Scientist: How does a nanobody grip an exposed strand edge, which offers backbone hydrogen bonds, together with a neighboring helix that mixes small hydrophobic residues with acidic ones? That is the problem posed by this site on a tail assembly chaperone from Victivallis.

The target, possibly one domain of the protein: MAEKNIILSIGGTDFNFAVDTASYNKYVNEIKPDDKVSPSIRFARRSLTDEKQRAALDDLCDQGLAVDVAGALVEAFRPAVEIEVKNLPSGSKH

The starting nanobody: QVQLQESGGGLVQPGGSLRLSCAASGRTSSRNSMSWFRQAPGKEREFVAVAYWSGIPNFYADSVQGRFTVSRDDAKNTVYLQMNSLKPEDTAVYYCAILARESGTRLKQYWGQGTQVTVSA

Here is the predicted structure of the unmutated complex.
């Protein structure tokens, strides 16, 4: 798998990340039943492509969202296998 | 693309319990995390708890650890917050949030409108 550029829009801020297969595999190999937060922080920090956003990312992690951010990066990196919610009749709103 | 609807708020005495619900509709998947935040008058919104998908332990703010339990029903796209041993300092508007795929490799955090919880001394 090639590198993927991923955007997480959190609190009105677009956080810019890049994840490749090596970084993804490293994260998966590091998480343990009793050690998920530290690997998630490391994965999120090394994936961030805009160093100006590091303080804001660290604030999210301090708020307890480290695993959420890492999980979103995992979800965005792997291929979508299911896709569709039901089409709207007019395409106006869900 | 995602709508969230909280319910279950109300007035309760200290030491009491409440159960909040948040139903998600629209474009979601079973791998979206679903979170609770709260905001007391004059304060910034703060994290409370997050329910991850199956097989991942949930996570809680220190101030609620041991008193609150978050859970989810994936078939209903609903997250719950069981609040026990409530204290006056738990008084706040409680919001649910989801981090869901918007398009391609972009995910976005969506918010509900909130439900009021009041713990009257």
């Amino acid at each position: 798998m090639a590198e993927k550029n991923i955007i997480l829009s959190i609190g009105g801020t677009d956080f810019n990340f890049a994840v490749d297969t090596a970084s993804y595999n490293k994260y998966v190999n590091e998480i343990k039943p009793d050690d998920k937060v530290s690997p998630s922080i490391r994965f999120a920090r090394r994936s961030l492509t805009d160093e100006k956003q590091r303080a804001a990312l660290d604030d999210l992690c301090d708020q307890g969202l480290a695993v959420d951010v890492a999980g979103a990066l995992v979800e965005a990196f792997r291929p979508a296998v299911e896709i569709e919610v039901k089409n709207l009749p007019s395409g106006s709103k869900h | 693309q995602v709508q969230l609807q909280e319910s279950g708020g109300g007035l309760v005495q200290p030491g009491g319990s409440l159960r909040l619900s948040c139903a998600a509709s629209g474009r979601t998947s079973s791998r979206n995390s679903m979170s609770w935040f709260r905001q007391a008058p004059g304060k910034e919104r703060e994290f409370v708890a997050v329910a991850y998908w199956s097989g991942i332990p949930n996570f809680y703010a220190d101030s609620v650890q041991g008193r609150f339990t978050v859970s989810r029903d994936d078939a209903k796209n609903t997250v719950y917050l069981q609040m026990n041993s409530l204290k006056p300092e738990d008084t706040a508007v409680y919001y649910c949030a989801i981090l869901a795929r918007e398009s391609g490799t972009r995910l976005k955090q969506y918010w509900g409108q909130g439900t009021q919880v009041t713990v009257s001394a």

Colleague: The structures and binding changes here all come from computation, not laboratory measurement. Numbering is sequential along each chain. Initially, the binder's CDR3 pairs with the target strand at I7 and S9, while its CDR2 and framework meet the helical surface around target G64 to G71.

Scientist: What do F59L in CDR2 and R106S in CDR3 do?

Colleague: Predicted binding is weaker. Binder F59 has no steady contact, but R106 lies against target I7 and forms a salt bridge with D14. Serine cannot replace that charge, a plausible cost, though the variant has no reliable pose to inspect.

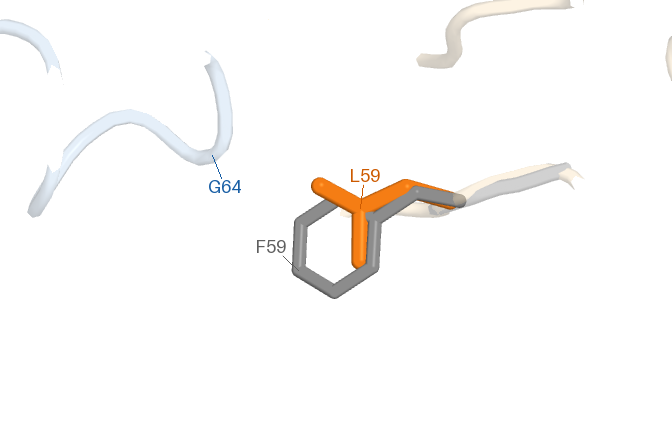
F59L near target G64, overlaid on the earlier pose, with the old side chain gray, the new orange and target residues blue. In every panel, a dashed line is a polar contact in that particular model; a bond that most other predictions lack is treated as absent in the text.

Scientist: And L99S with R106I, both in CDR3?

Colleague: This too is expected to be a weaker binder, with an uncertain placement. Serine gives up the leucine that rests on target A72, and isoleucine cannot pair with target D14. Either could matter.

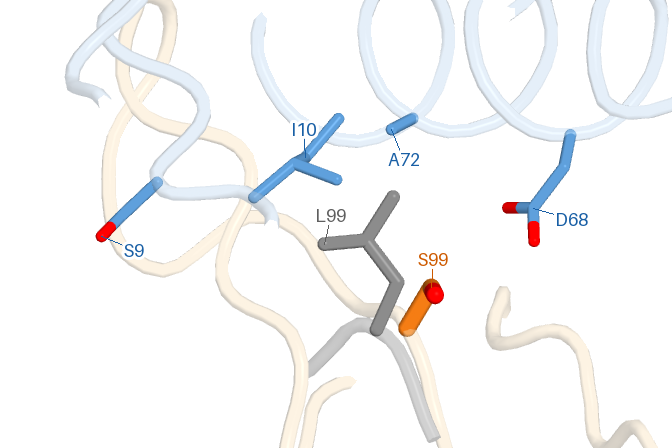
L99S overlaid on the earlier pose, with target S9, I10, D68 and A72.

Scientist: What about S29T and R31M in CDR1?

Colleague: The pair is predicted to be very harmful. Binder S29 only grazes target E75, and R31 sits near the like charge of target R78, so removing its charge might seem useful. With no dependable pose, the loss goes unexplained.

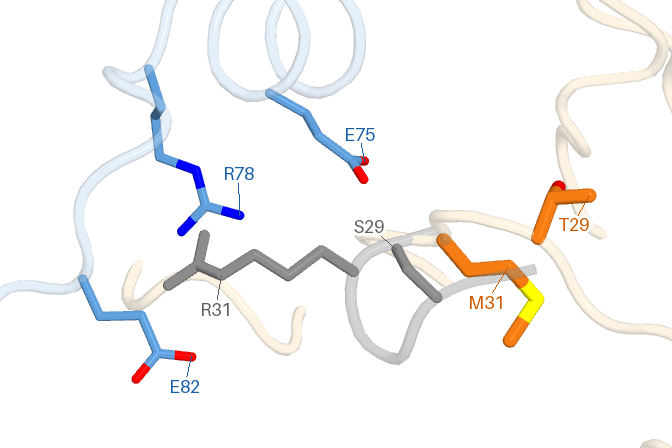
R31M and S29T with target E75, R78 and E82.

Scientist: Suppose G26I in CDR1 joins T105I and L107T in CDR3?

Colleague: Predicted binding is much weaker, and the docking is unresolved. Binder G26 has no lasting contact, but T105 hydrogen-bonds to the backbone of target N5, and L107 packs against target L8, A72, E75 and A76. Isoleucine lacks a hydroxyl, and threonine may be too short to span strand and helix.

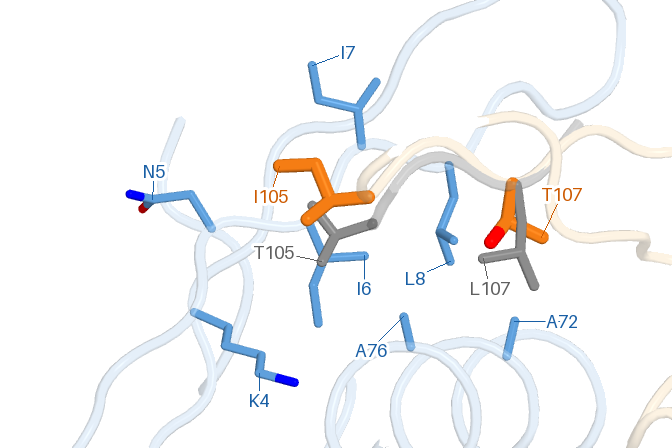
L107T and T105I with target K4 to L8, A72 and A76.

Scientist: How does R31K with L99G fare?

Colleague: It is expected to be a far weaker binder. Lysine keeps the charge near target R78, while glycine removes the side chain touching target A72 and may loosen CDR3. No convincing pose emerges to test that reading.

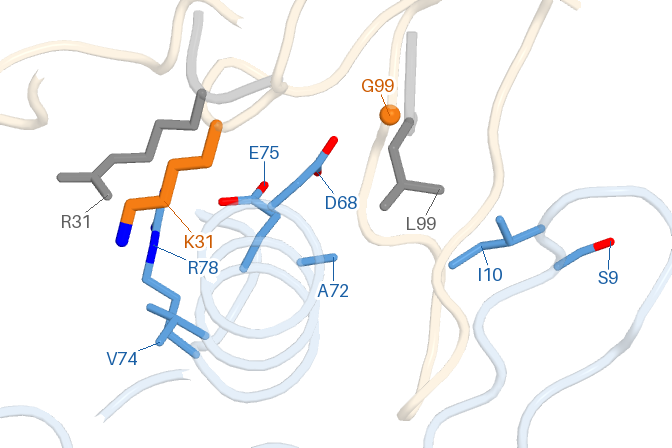
R31K and L99G overlaid on the earlier pose, with target residues including A72, E75 and R78.

Scientist: What happens with G104D, L107Y and Q109L in CDR3?

Colleague: Predicted binding is stronger, making this the current lead. Where glycine had no steady partner, D104 forms a salt bridge with target K4. Y107 keeps the strand pairing and packs on target L8, A72 and A76, while L109 adds target L65 to its I10 contact. Better hydrophobic coverage may outweigh the lost bonds from binder R101 to target E75 and binder T105 to target N5, but no single substitution can be credited.

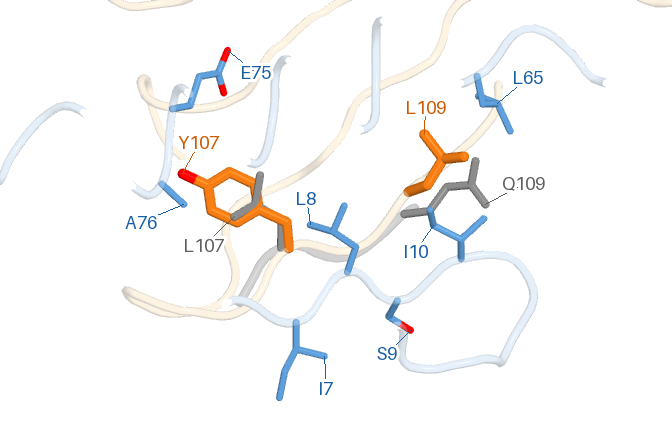
L107Y and Q109L with target I7 to I10, L65, E75 and A76.

Scientist: On that lead, what about F59Q, D104E and T105Y?

Colleague: Together they are predicted to be very harmful, leaving no trustworthy pose. In the lead, binder F59 packs on target K36, D104 pairs with target K4, and T105 bonds to the backbone of target I7. Lost aromatic packing or crowding along the strand could be responsible.

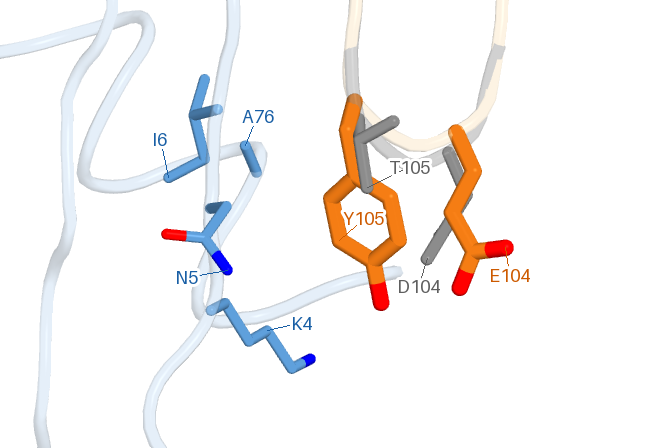
T105Y and D104E with target K4, N5, I6 and A76.

Scientist: And N32D in CDR1 with Y52F in CDR2?

Colleague: This is expected to be a stronger binder and becomes the current lead. Binder residue 32 only brushes target E75 either way. Y52 has just glancing contacts in the previous lead, whereas F52 settles on target G71. Glycine leaves the helix surface open, which may suit a nonpolar ring.

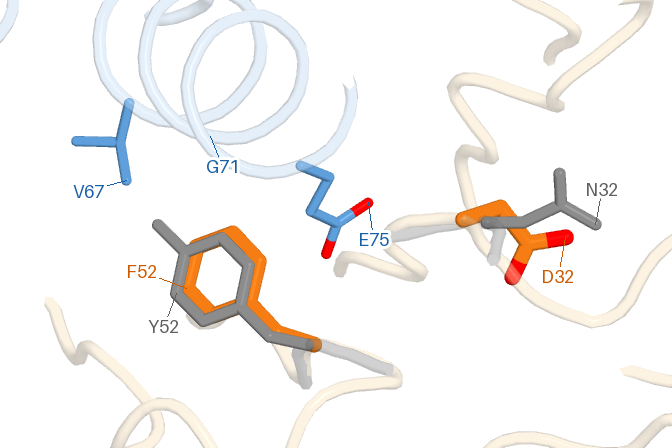
Y52F and N32D with target V67, G71 and E75.

Scientist: What if S54A in CDR2 accompanies a reversal, L109Q?

Colleague: Predicted binding is much weaker. Alanine loses the serine's hydrogen bond to target R78, and glutamine keeps the strand pairing but leaves target L65. Both losses may count, and a new salt bridge from binder R31 to target E75 does not compensate.

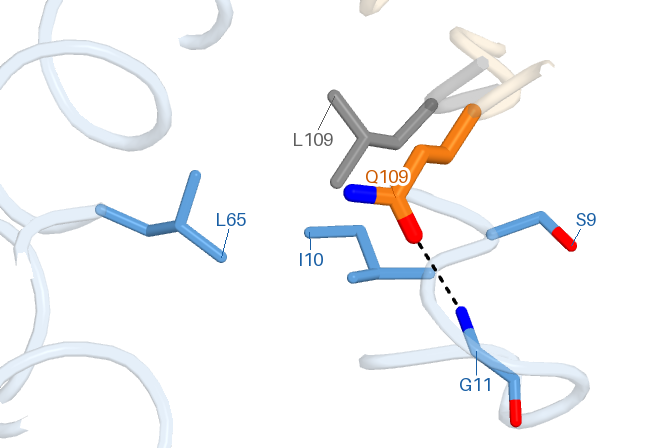
L109Q with target S9, I10, G11 and L65.

Scientist: What do R106W and K108T do along the strand?

Colleague: They are predicted to be very harmful. Binder W106 touches target I7 and D14 but cannot form the salt bridge, while T108 contacts target S9 as lysine did. Binder D104 also loses a backbone bond to target K4. I infer that packing poorly replaces charge at 106, though the substitutions are not separated.

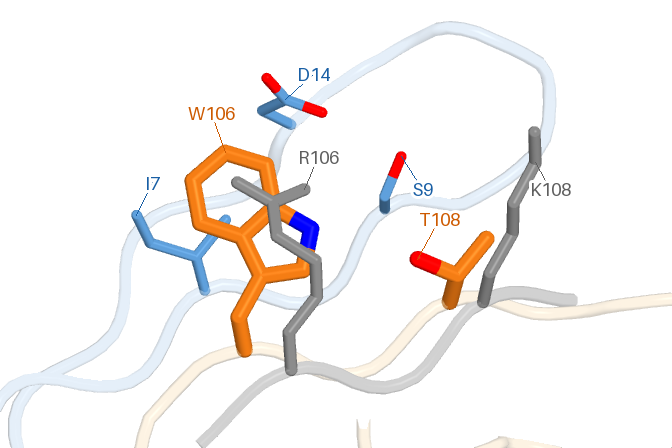
R106W and K108T with target I7, S9 and D14.

Scientist: How about N58R in CDR2 with D104G?

Colleague: The variant is expected to be a weaker binder. Binder N58 skims target K36, and arginine finds no stable partner. G104 gives up the salt bridge and backbone bond to target K4, although binder T105 regains contacts with target N5 and I6. Either substitution could carry the cost.

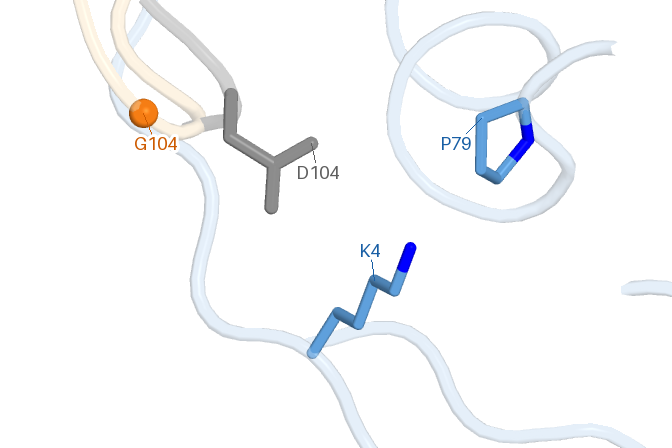
D104G with target K4 and P79.

Scientist: And D32N with S33P in CDR1?

Colleague: The pair is predicted to be harmless but no help, so the current lead stays. Binder residue 32 remains marginal. Proline trades the serine's backbone hydrogen bond to target E75 for packing on G71, and binder W53 loses its bond to E75. Added packing here and nearby may offset those losses.

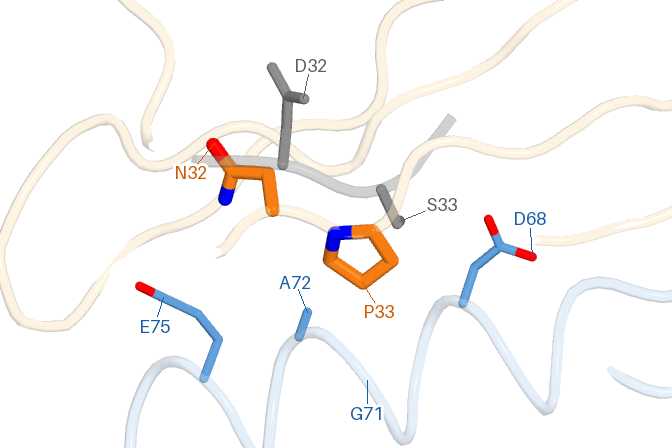
S33P and D32N with target D68, G71, A72 and E75.

Scientist: What does S33I do alone?

Colleague: It is predicted to be helpful and gives the new current lead. Isoleucine replaces the backbone bond to target E75 with packing on G71 and A72. Those small residues probably leave a shallow hollow that a branched hydrophobic side chain fills.

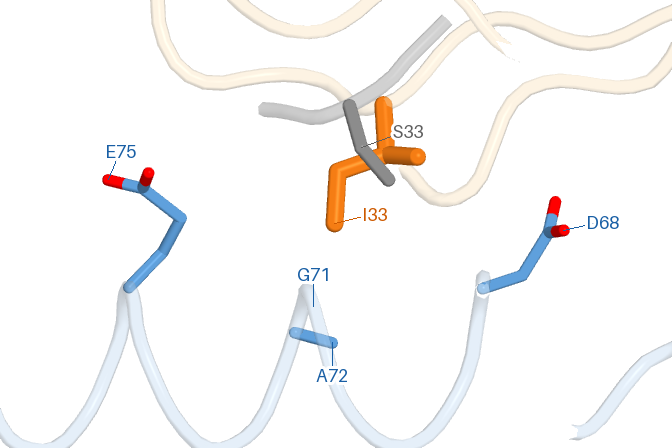
S33I with target D68, G71, A72 and E75.

Scientist: What about nearby S35H?

Colleague: Predicted binding is far weaker. Histidine keeps the serine's hydrogen bond to target D68 and adds packing there, but binder F37 loses target G64 and binder L109 loses target L65. The larger ring seems to prop the surfaces apart.

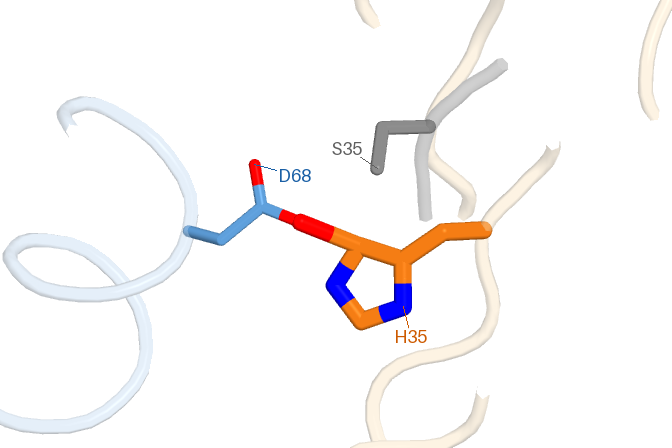
S35H with target D68.

Scientist: How does P57F in CDR2 fare with D104G?

Colleague: It is expected to be a stronger binder and takes over as the current lead. Binder P57 has no steady contact, and F57 only grazes target V28 and I31. Residue 104 is now barely engaged as either aspartate or glycine. The pose shifts: binder R31 gains hydrogen bonds to the backbone of target E75 and R78, while W53 loses contacts with E75. That rearrangement may explain more than the direct contacts do. Since D104G appears with both outcomes, its own effect remains unclear.

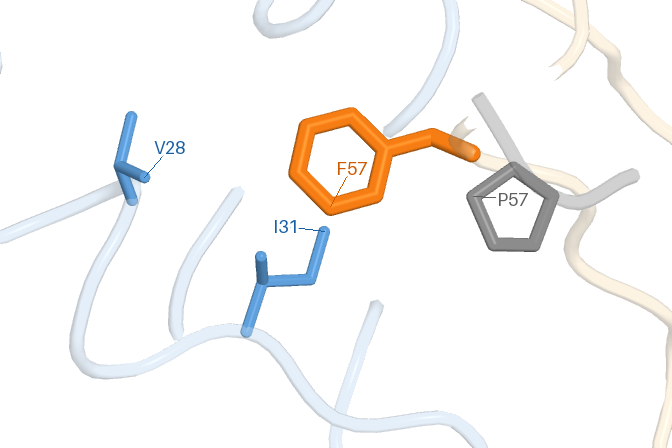
P57F with target V28 and I31.

Scientist: And L109Y?

Colleague: That is predicted to be very harmful. Tyrosine keeps the leucine's contacts with target S9, I10 and L65 and adds a hydrogen bond to D68. However, binder Y107 loses its packing on target A72 and E75, suggesting that the extra bulk displaces CDR3 from the helix.

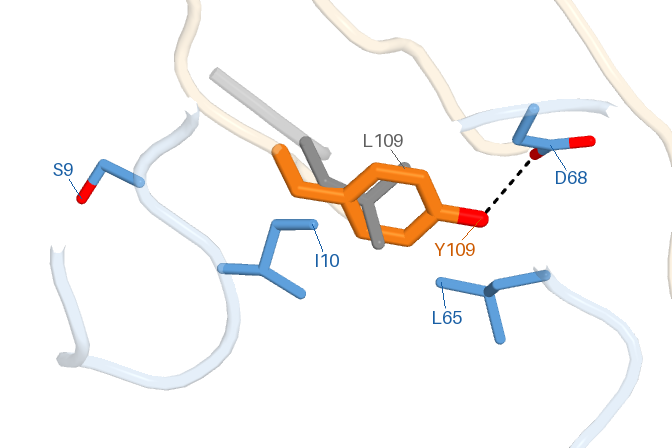
L109Y with target S9, I10, L65 and D68.

Scientist: Which design is best overall?

Colleague: The lead carrying N32D, S33I, Y52F, P57F, L107Y and Q109L, with glycine restored at 104. It is expected to be a much stronger binder than the start, and its modelled interface is confident.

Its sequence: QVQLQESGGGLVQPGGSLRLSCAASGRTSSRDIMSWFRQAPGKEREFVAVAFWSGIFNFYADSVQGRFTVSRDDAKNTVYLQMNSLKPEDTAVYYCAILARESGTRYKLYWGQGTQVTVSA

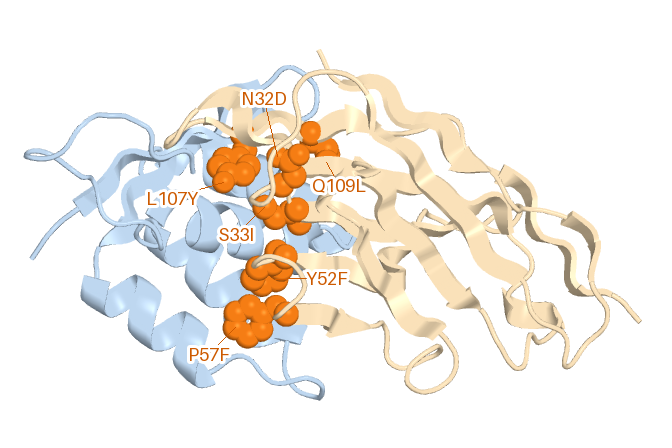
The final complex, with the target pale blue, the binder pale orange and side chains differing from the start as orange spheres.

Scientist: So what does this target want from a binder?

Colleague: The predictions favor a CDR3 that pairs with the target strand through the backbones of binder T105, Y107 and L109. Its side chains do the rest: arginine at 106 meets target D14, tyrosine at 107 spans strand and helix, and leucine at 109 covers target I10 and L65. On the helix, they favor hydrophobic binder residues over target G71 and A72, most clearly isoleucine at 33 and probably phenylalanine at 52, with a small serine at 35 bonding to target D68.

They argue against histidine at 35 and tyrosine at 109, where added local contacts come with lost packing elsewhere. Replacing binder R31, L99, T105 or R106 also looks risky, though that evidence comes only from combined substitutions.